Biochemist: How does a small helical binder cover a site where exposed hydrophobic side chains lie among charges and loop backbone that would otherwise bond to water? The target is the probable ATP-dependent transporter ycf16.

Target sequence: MKETSVLTIQNLKACVNEFEVLHNINLQIKTNETHVIMGPNGSGKSSLLKVIAGHPSYKVIEGKIFVENIDITQATPEERSNLGVFLGFQYPIEITGVNNADFLRAVYNQKRKKQGLKDLDPLEFLEILSPILDLVSMDQTFLHRNLNEGFSGGEKKRNEILQMILSKPRLAILDEPDSGLDIDALRSISEVINKLRNQKQCMLIITHYQNLLDYVIPDKVHIMDHGKIVETGDVTLAIQLKRKGYKWIKQSTN

Starting minibinder: QKKVFEELFSLLDKLEKATLDEIKKSDDDASKNYKKELKRIRKLRKKLKKKQKDDDDDDDDDDDFLEVIYEIIIFAQFLYNLIIN

Folding the sequences together gives this model.
């Protein structure tokens, strides 16, 4: 019953400074699906993420991007975020003097206001938050700290996932969730990602290092090369690429 | 409180500078897009400046003040990661 498309990209061509960097992208992500995009450096992975996020330097010259039934092709990054596109696992901002729990409550109450619901006070919010802390493997000591201040890379990523869960996005785009993590942090983040999959969060994951796929089994894997999606498959495709390299795909599919 | 305002103004200054630099480097279409973001940055700065001047009540319980702060943080986290990193 995965009938509704969450992200639809149709015949997408995009350029930067008059140079076409995406040549004819077609991609569909349905509800409850996790998709992974892989490819060599220069394949267009980062460009695709930036175009979906509405990066100001990128111009769509042909095609359309939809989030559910809403055309976001010309939307600003803020408009896309308001429509439920969450971009995570970048460089989190630290702000001294902003309590982490107060920030999280503000995020949650923004969503409640859009639904016509009353704001939650701190005690009411804590009752909502407690089971989610367990889901992301955070203890309550993180709530008393300032936003991201003094957090390890893995803690910052878990706090960002917490923000994502509270905002309930239509689509979560995770850019290199495995980057810069030791093995224990990678396993921990992967467990959280798998819990989100079990709770039907729609996700698009971009990875350069393939380490994530040792722990997370996506619904689809897309291989990009030279600004195109050249192959789509399941996790076995990623395993073959890890063993054979991208040269195998170029020989097979060009 | 006072440190939070300083941090937020500094963040907006960083975003404005980066956006202006991108406008100078960009073609007409990209410059137009960056100008939309610049307008948003300047609007948020005005909101923050107004709240800084109006902060005469209980500083821990001003939900309107906190809403502006959190609006800026959410916007900045989104835009900062797109154009600075």
């Amino acid at each position: 019953m995965k009938e509704t498309s969450v992200l639809t990209i149709q015949n997408l061509k995009a350029c930067v400074n008059e140079f076409e960097v995406l040549h004819n992208i077609n991609l569909q992500i349905k509800t409850n699906e996790t998709h992974v995009i892989m490819g060599p450096n220069g394949s267009g992975k980062s460009s695709l993420l930036k175009v979906i996020a509405g990066h100001p330097s990128y111009k769509v010259i042909e095609g359309k991007i939809f989030v559910e039934n809403i055309d976001i092709t010309q939307a600003t990054p803020e408009e896309r975020s308001n429509l439920g596109v969450f971009l995570g696992f970048q460089y989190p901002i630290e702000i001294t003097g902003v309590n982490n729990a107060d920030f999280l409550r503000a995020v949650y109450n923004q969503k409640r206001k859009k639904q016509g619901l009353k704001d939650l006070d701190p005690l009411e919010f804590l009752e909502i938050l407690s089971p989610i802390l367990d889901l992301v493997s955070m203890d309550q000591t993180f709530l008393h700290r300032n936003l991201n201040e003094g957090f390890s890379g893995g803690e910052k990523k878990r706090n960002e996932i917490l923000q994502m869960i509270l905002s309930k996005p239509r689509l979560a785009i995770l850019d290199e969730p495995d980057s810069g993590l030791d093995i224990d942090a990678l396993r921990s983040i992967s467990e959280v990602i798998n819990k989100l999959r079990n709770q039907k969060q729609c996700m698009l994951i971009i990875t350069h290092y393939q380490n994530l796929l040792d722990y997370v089994i996506p619904d689809k894997v897309h291989i990009m090369d030279h600004g195109k999606i050249v192959e789509t498959g399941d996790v076995t495709l990623a395993i073959q690429l890890k063993r054979k390299g991208y040269k195998w795909i170029k020989q097979s599919t060009n | 409180q006072k440190k939070v305002f300083e941090e937020l103004f500094s963040l907006l200054d960083k975003l404005e500078k980066a956006t202006l630099d991108e406008i100078k480097k960009s073609d007409d279409d990209a410059s137009k897009n960056y100008k939309k973001e610049l307008k948003r940055i300047r609007k948020l700065r005005k909101k923050l400046k107004k709240k800084q001047k109006d902060d005469d009540d209980d500083d821990d319980d001003d939900d309107d003040f906190l809403e502006v702060i959190y609006e800026i943080i959410i916007f900045a986290q989104f835009l900062y990661n797109l154009i600075i990193n």

Structural biologist: It has to bury nonpolar surface without stranding polar groups. All the structures and outcomes here are computed predictions, not measurements.

Biochemist: The first replacement is E37D, in binder helix 2. Would it bind less well than the start?

Structural biologist: Yes, less well, by prediction. Binder E37 rests against target P77, and the shorter aspartate may not reach, though the variant has no reliable pose to check.

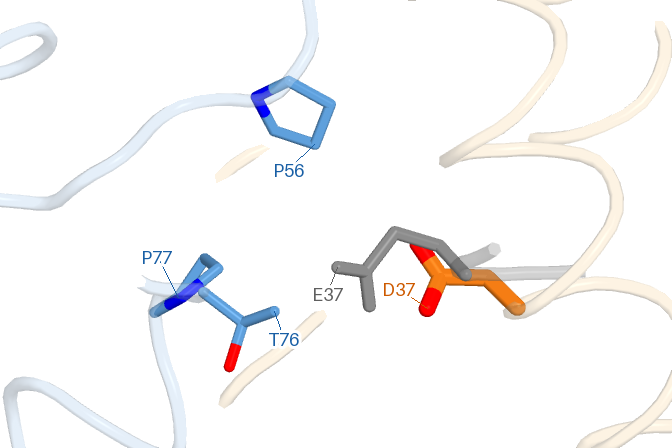
E37D near target P56, T76 and P77, with the old side chain gray, the new one orange and target residues blue. The close-ups each come from a single predicted structure, whose polar contacts are dashed; some don't hold up in repeat predictions, and the text doesn't count them.

Biochemist: Describe binding with Y34E in helix 2 and I73L in helix 3.

Structural biologist: It is predicted to be far weaker than the start. Binder Y34 lies on target P56 and hydrogen-bonds to S57, while binder I73 meets target I95, V98 and F103. Losing the ring could be costly, but the new placement is uncertain and either replacement could be responsible.

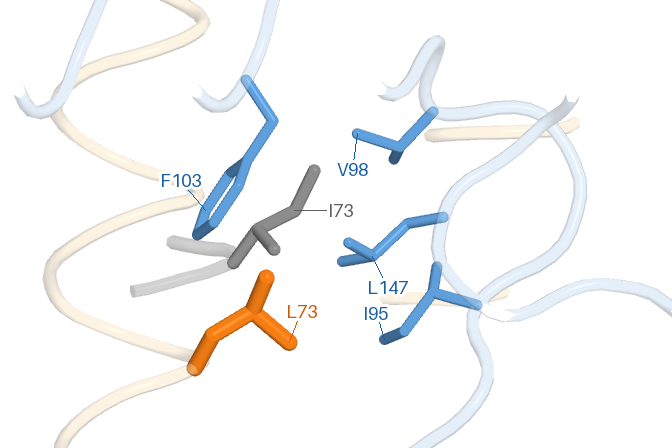
I73L beside target I95, V98, F103 and L147.

Biochemist: Does D27A, in a loop, with L82D in helix 3 leave binding unchanged?

Structural biologist: No, predicted binding goes down. Alanine removes a negative charge near target E18, but aspartate adds one where leucine touched target H55 and P77. Burying that charge may be the cost, although no dependable pose emerges.

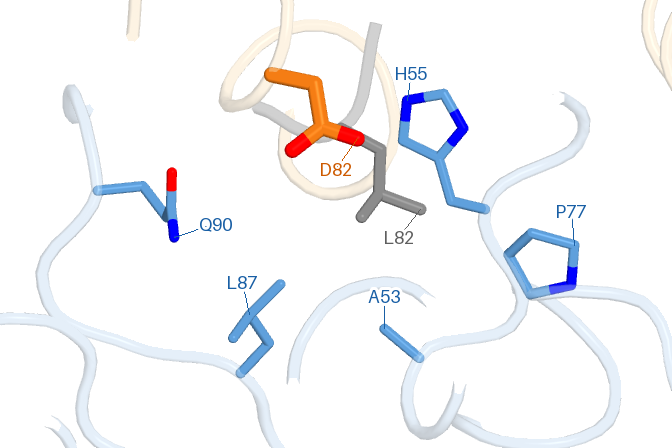
L82D laid onto the earlier pose, near target A53, H55, P77 and L87.

Biochemist: Would you keep or drop E22Q, in helix 1, with D27Y?

Structural biologist: Drop it; modelled binding suffers badly, and the start remains the incumbent. Binder E22 only grazes target S57, and binder D27 sits near a like charge, so the old contacts don't explain this. The new ones are unresolved.

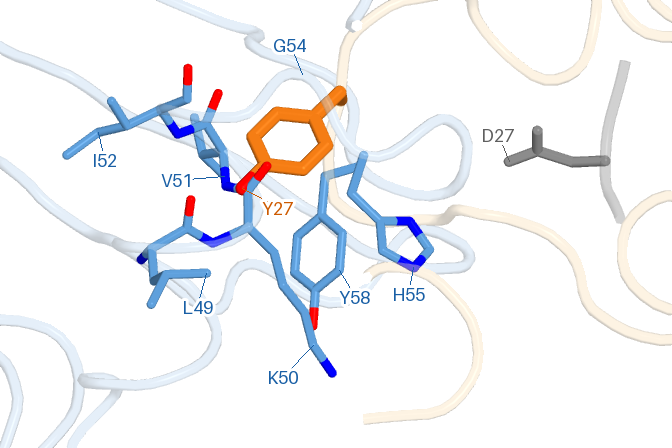
D27Y laid onto the earlier pose, near target K50, H55 and Y58.

Biochemist: Would I73V hurt the binder's grip?

Structural biologist: No, it is predicted to improve it, making this the incumbent. Valine keeps target F103 while giving up I95 and V98. Binder I69 now reaches target V98, and binder L82 reaches target K50, suggesting that the smaller side chain lets helix 3 settle better.

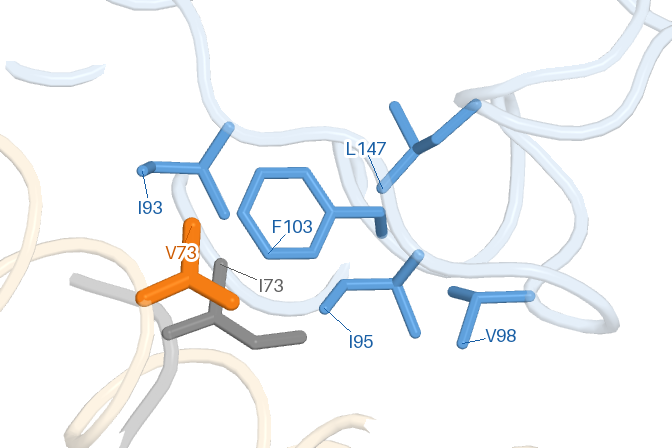
I73V among target I93, I95, V98 and F103.

Biochemist: Explain what E67L and N81R, both in helix 3, do to binding.

Structural biologist: They greatly impair predicted binding. Binder position 67 trades its salt bridge with target K113 for contact with target A106 and Q110, both of which binder Y70 loses. Arginine pairs with target D175 but forfeits the hydrogen bond to target Y91's backbone. Binder Q77 gains a bond to target I93's backbone, yet binder V73 leaves target F103. The new contacts apparently displace better ones.

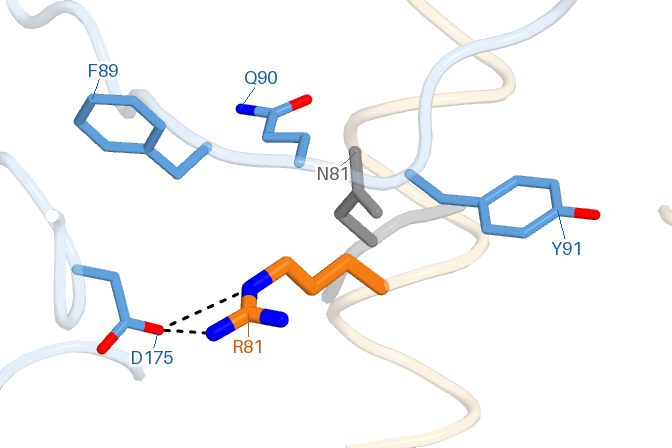
N81R with target Q90, Y91 and D175.

Biochemist: Would E7N in helix 1 with L79I in helix 3 bind less well than the incumbent?

Structural biologist: No, it is expected to bind about as well, so the incumbent stays. The shorter asparagine loses glutamate's hydrogen bonds to target T96, while isoleucine sits more firmly on target P77. The effects may cancel.

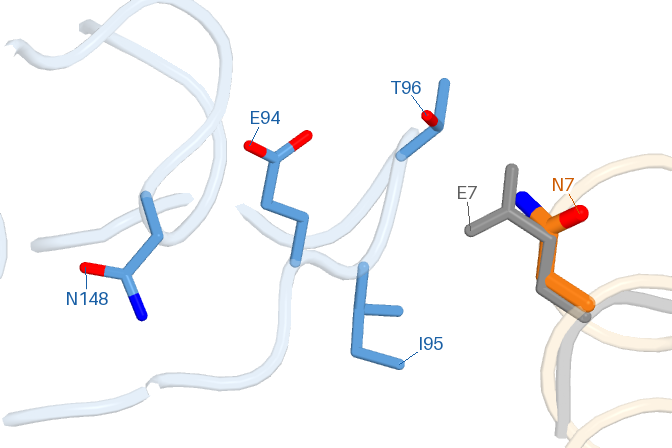
E7N near target E94, I95 and T96.

Biochemist: How does Q1L, at the binder's tip, with E22Y compare?

Structural biologist: It binds far more weakly in the prediction, without a trustworthy pose. Binder Q1 has no lasting contact and E22 merely brushes target S57, so the contacts offer no explanation.

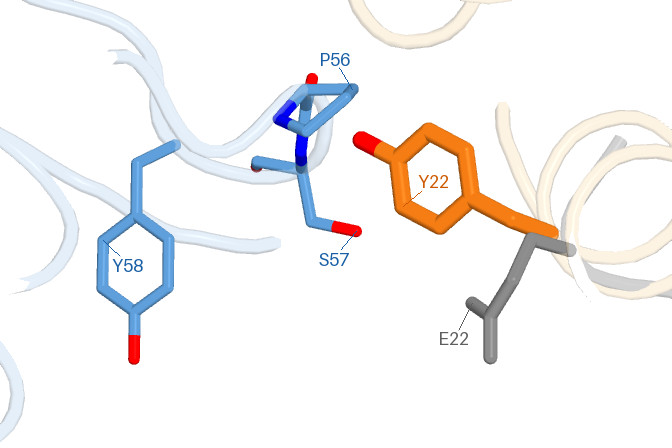
E22Y laid onto the earlier pose, beside target P56, S57 and Y58.

Biochemist: Do D27E and V73L leave binding unchanged?

Structural biologist: No, computed binding falls sharply. Glutamate finds no stable partner. Leucine adds target I93 and I95 to F103, but binder I69 loses target V98 and binder Y70 loses target A106. Its bulk may prop the helix away, though its effect isn't isolated.

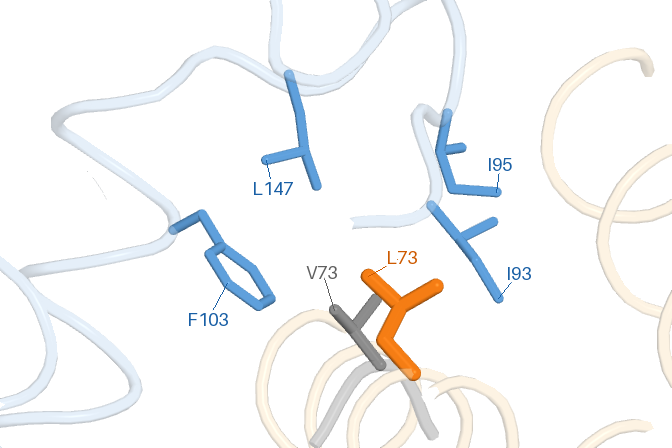
V73L among target I93, I95 and F103.

Biochemist: Keep or drop L11M, in helix 1?

Structural biologist: Drop it; predicted binding suffers. Methionine retains target I93 and adds I95, but binder L82 loses target K50. A flexible chain may cost more to immobilize than the extra contact repays.

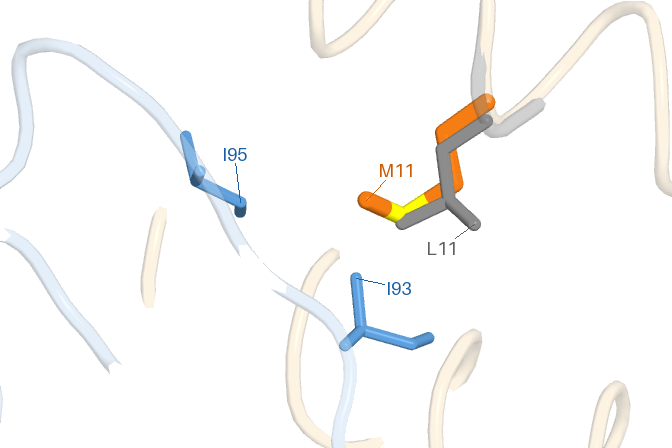
L11M beside target I93 and I95.

Biochemist: Would E37Q with L79F hurt the grip?

Structural biologist: No, binding is expected to hold steady, and neither is carried forward. Glutamine leaves target P77 and just skims P56, while phenylalanine leans on target P77, perhaps compensating.

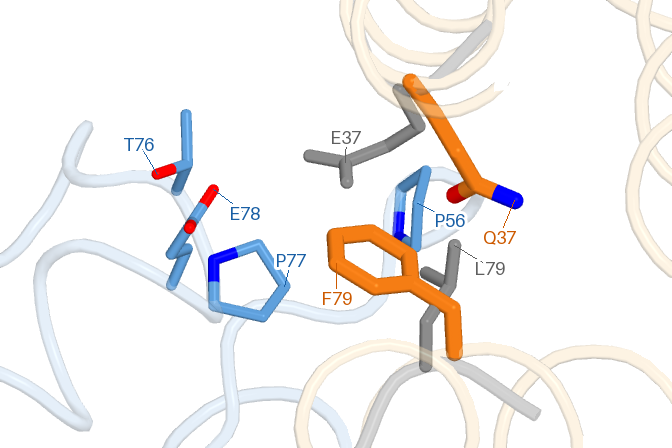
E37Q and L79F near target P56, P77 and E78.

Biochemist: Explain what E7Q does together with R40Y, in helix 2.

Structural biologist: The pair enhances predicted binding, and both join the incumbent. Glutamine stays against target I95 and T96, keeping the backbone hydrogen bond but not the side-chain one. Tyrosine lies against target E78 without arginine's salt bridge. Binder E67 also moves away from target D119, possibly easing repulsion, but neither replacement can take sole credit.

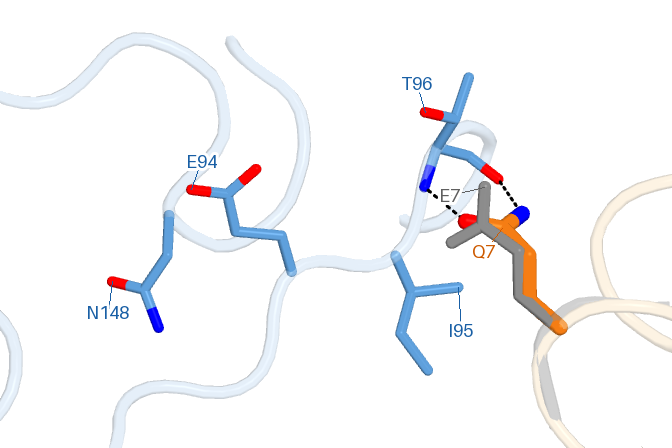
E7Q near target E94, I95 and T96.

Biochemist: Would D27F with L66N, in helix 3, bind less well?

Structural biologist: Yes, much less well, as modelled. Binder L66's contact with target D102 disappears, neither new residue engages the target consistently, and binder D63 approaches the like-charged target D119. Lost packing and repulsion could both contribute.

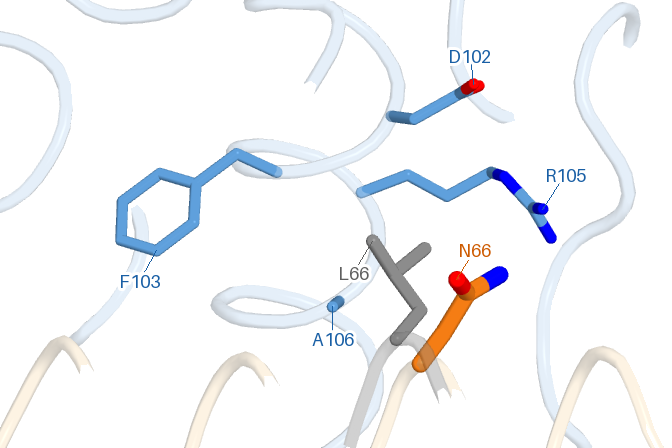
L66N near target D102, F103, R105 and A106.

Biochemist: Describe binding with F78Y and Y80L, both in helix 3.

Structural biologist: It is predicted to be tighter, so both are carried forward. Binder Y78 preserves the ring's contacts with target A53, P77, S81 and L87 and adds a hydrogen bond to A53's backbone. Binder position 80 lets go of target Y91. The added hydroxyl is a plausible cause, but it isn't tried alone.

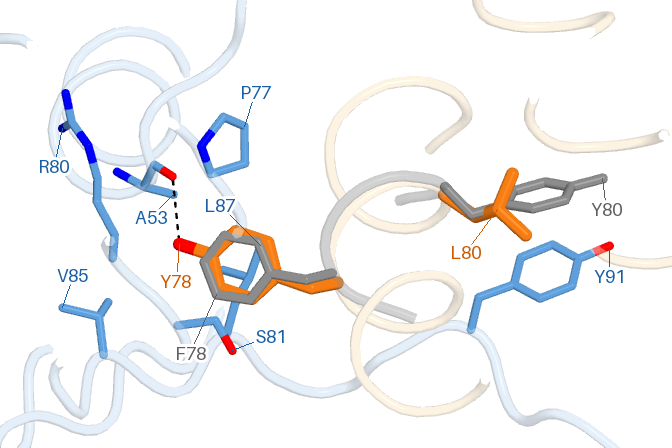
F78Y and Y80L with target A53, P77, S81, L87 and Y91.

Biochemist: Does Y34W leave binding unchanged?

Structural biologist: Yes, essentially unchanged in the prediction, so tyrosine stays. Tryptophan still touches target P56 and hydrogen-bonds to S57, and it adds target H55. Binder I84 gains target Y91 as binder L79 loses target P77. Either aromatic seems to serve.

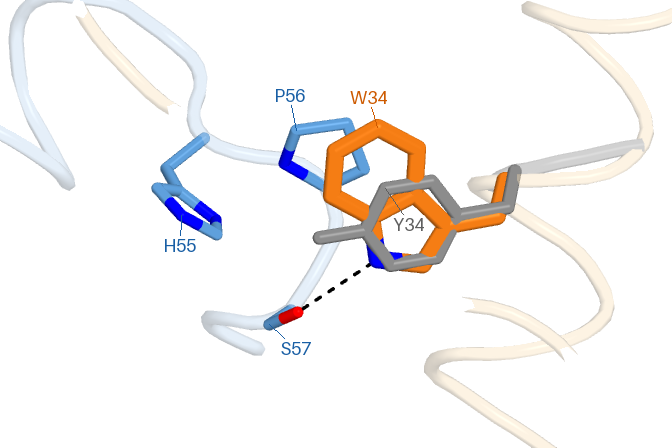
Y34W beside target H55, P56 and S57.

Biochemist: Would you keep Q77M with L80H, both in helix 3?

Structural biologist: Drop them; computed binding suffers. Methionine touches target Q90 and I93 as glutamine did, and histidine recovers target Y91. Binder K36 and Y70 even gain target T76 and F103, respectively, so the contacts don't account for the decline.

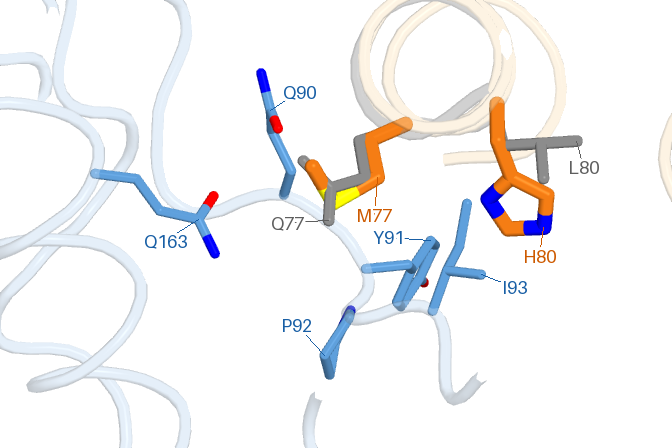
Q77M and L80H near target Q90, Y91 and I93.

Biochemist: Which design is best overall?

Structural biologist: The one carrying E7Q, R40Y, I73V, F78Y and Y80L. It is predicted to bind far better than the start, with a confidently modelled interface.

Final sequence: QKKVFEQLFSLLDKLEKATLDEIKKSDDDASKNYKKELKYIRKLRKKLKKKQKDDDDDDDDDDDFLEVIYEIVIFAQYLLNLIIN

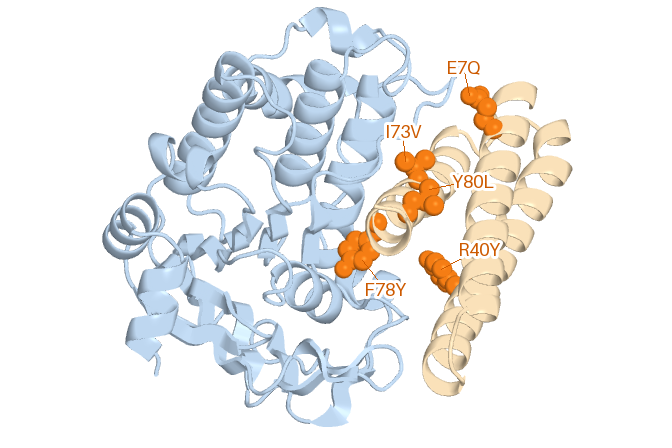
The final complex, with the target pale blue, the binder pale orange and side chains that differ from the start as orange spheres.

Biochemist: What does this target want from a binder?

Structural biologist: The predictions favor a largely hydrophobic face on helix 3. Binder I69, a compact V73 and I74 surround target F103, while binder Y78 and L82 cover target A53, P77 and L87, with the tyrosine also bonding to backbone. Alongside, they favor leucine at binder 11, a hydrogen-bonding aromatic at 34 and probably a side chain longer than aspartate at 37. Glutamine at binder 7 and tyrosine at 40 are favored as a pair. Binder D29, D63 and E67 supply salt bridges to target K59, R105 and K113.

They disfavor methionine at binder 11 and, on evidence from paired replacements only, leucine at 73, acids at 34 or 82, asparagine at 66, E67L with N81R, and changes at 22 or 27. Extra contacts at one position seem worth little when its neighbors lose theirs.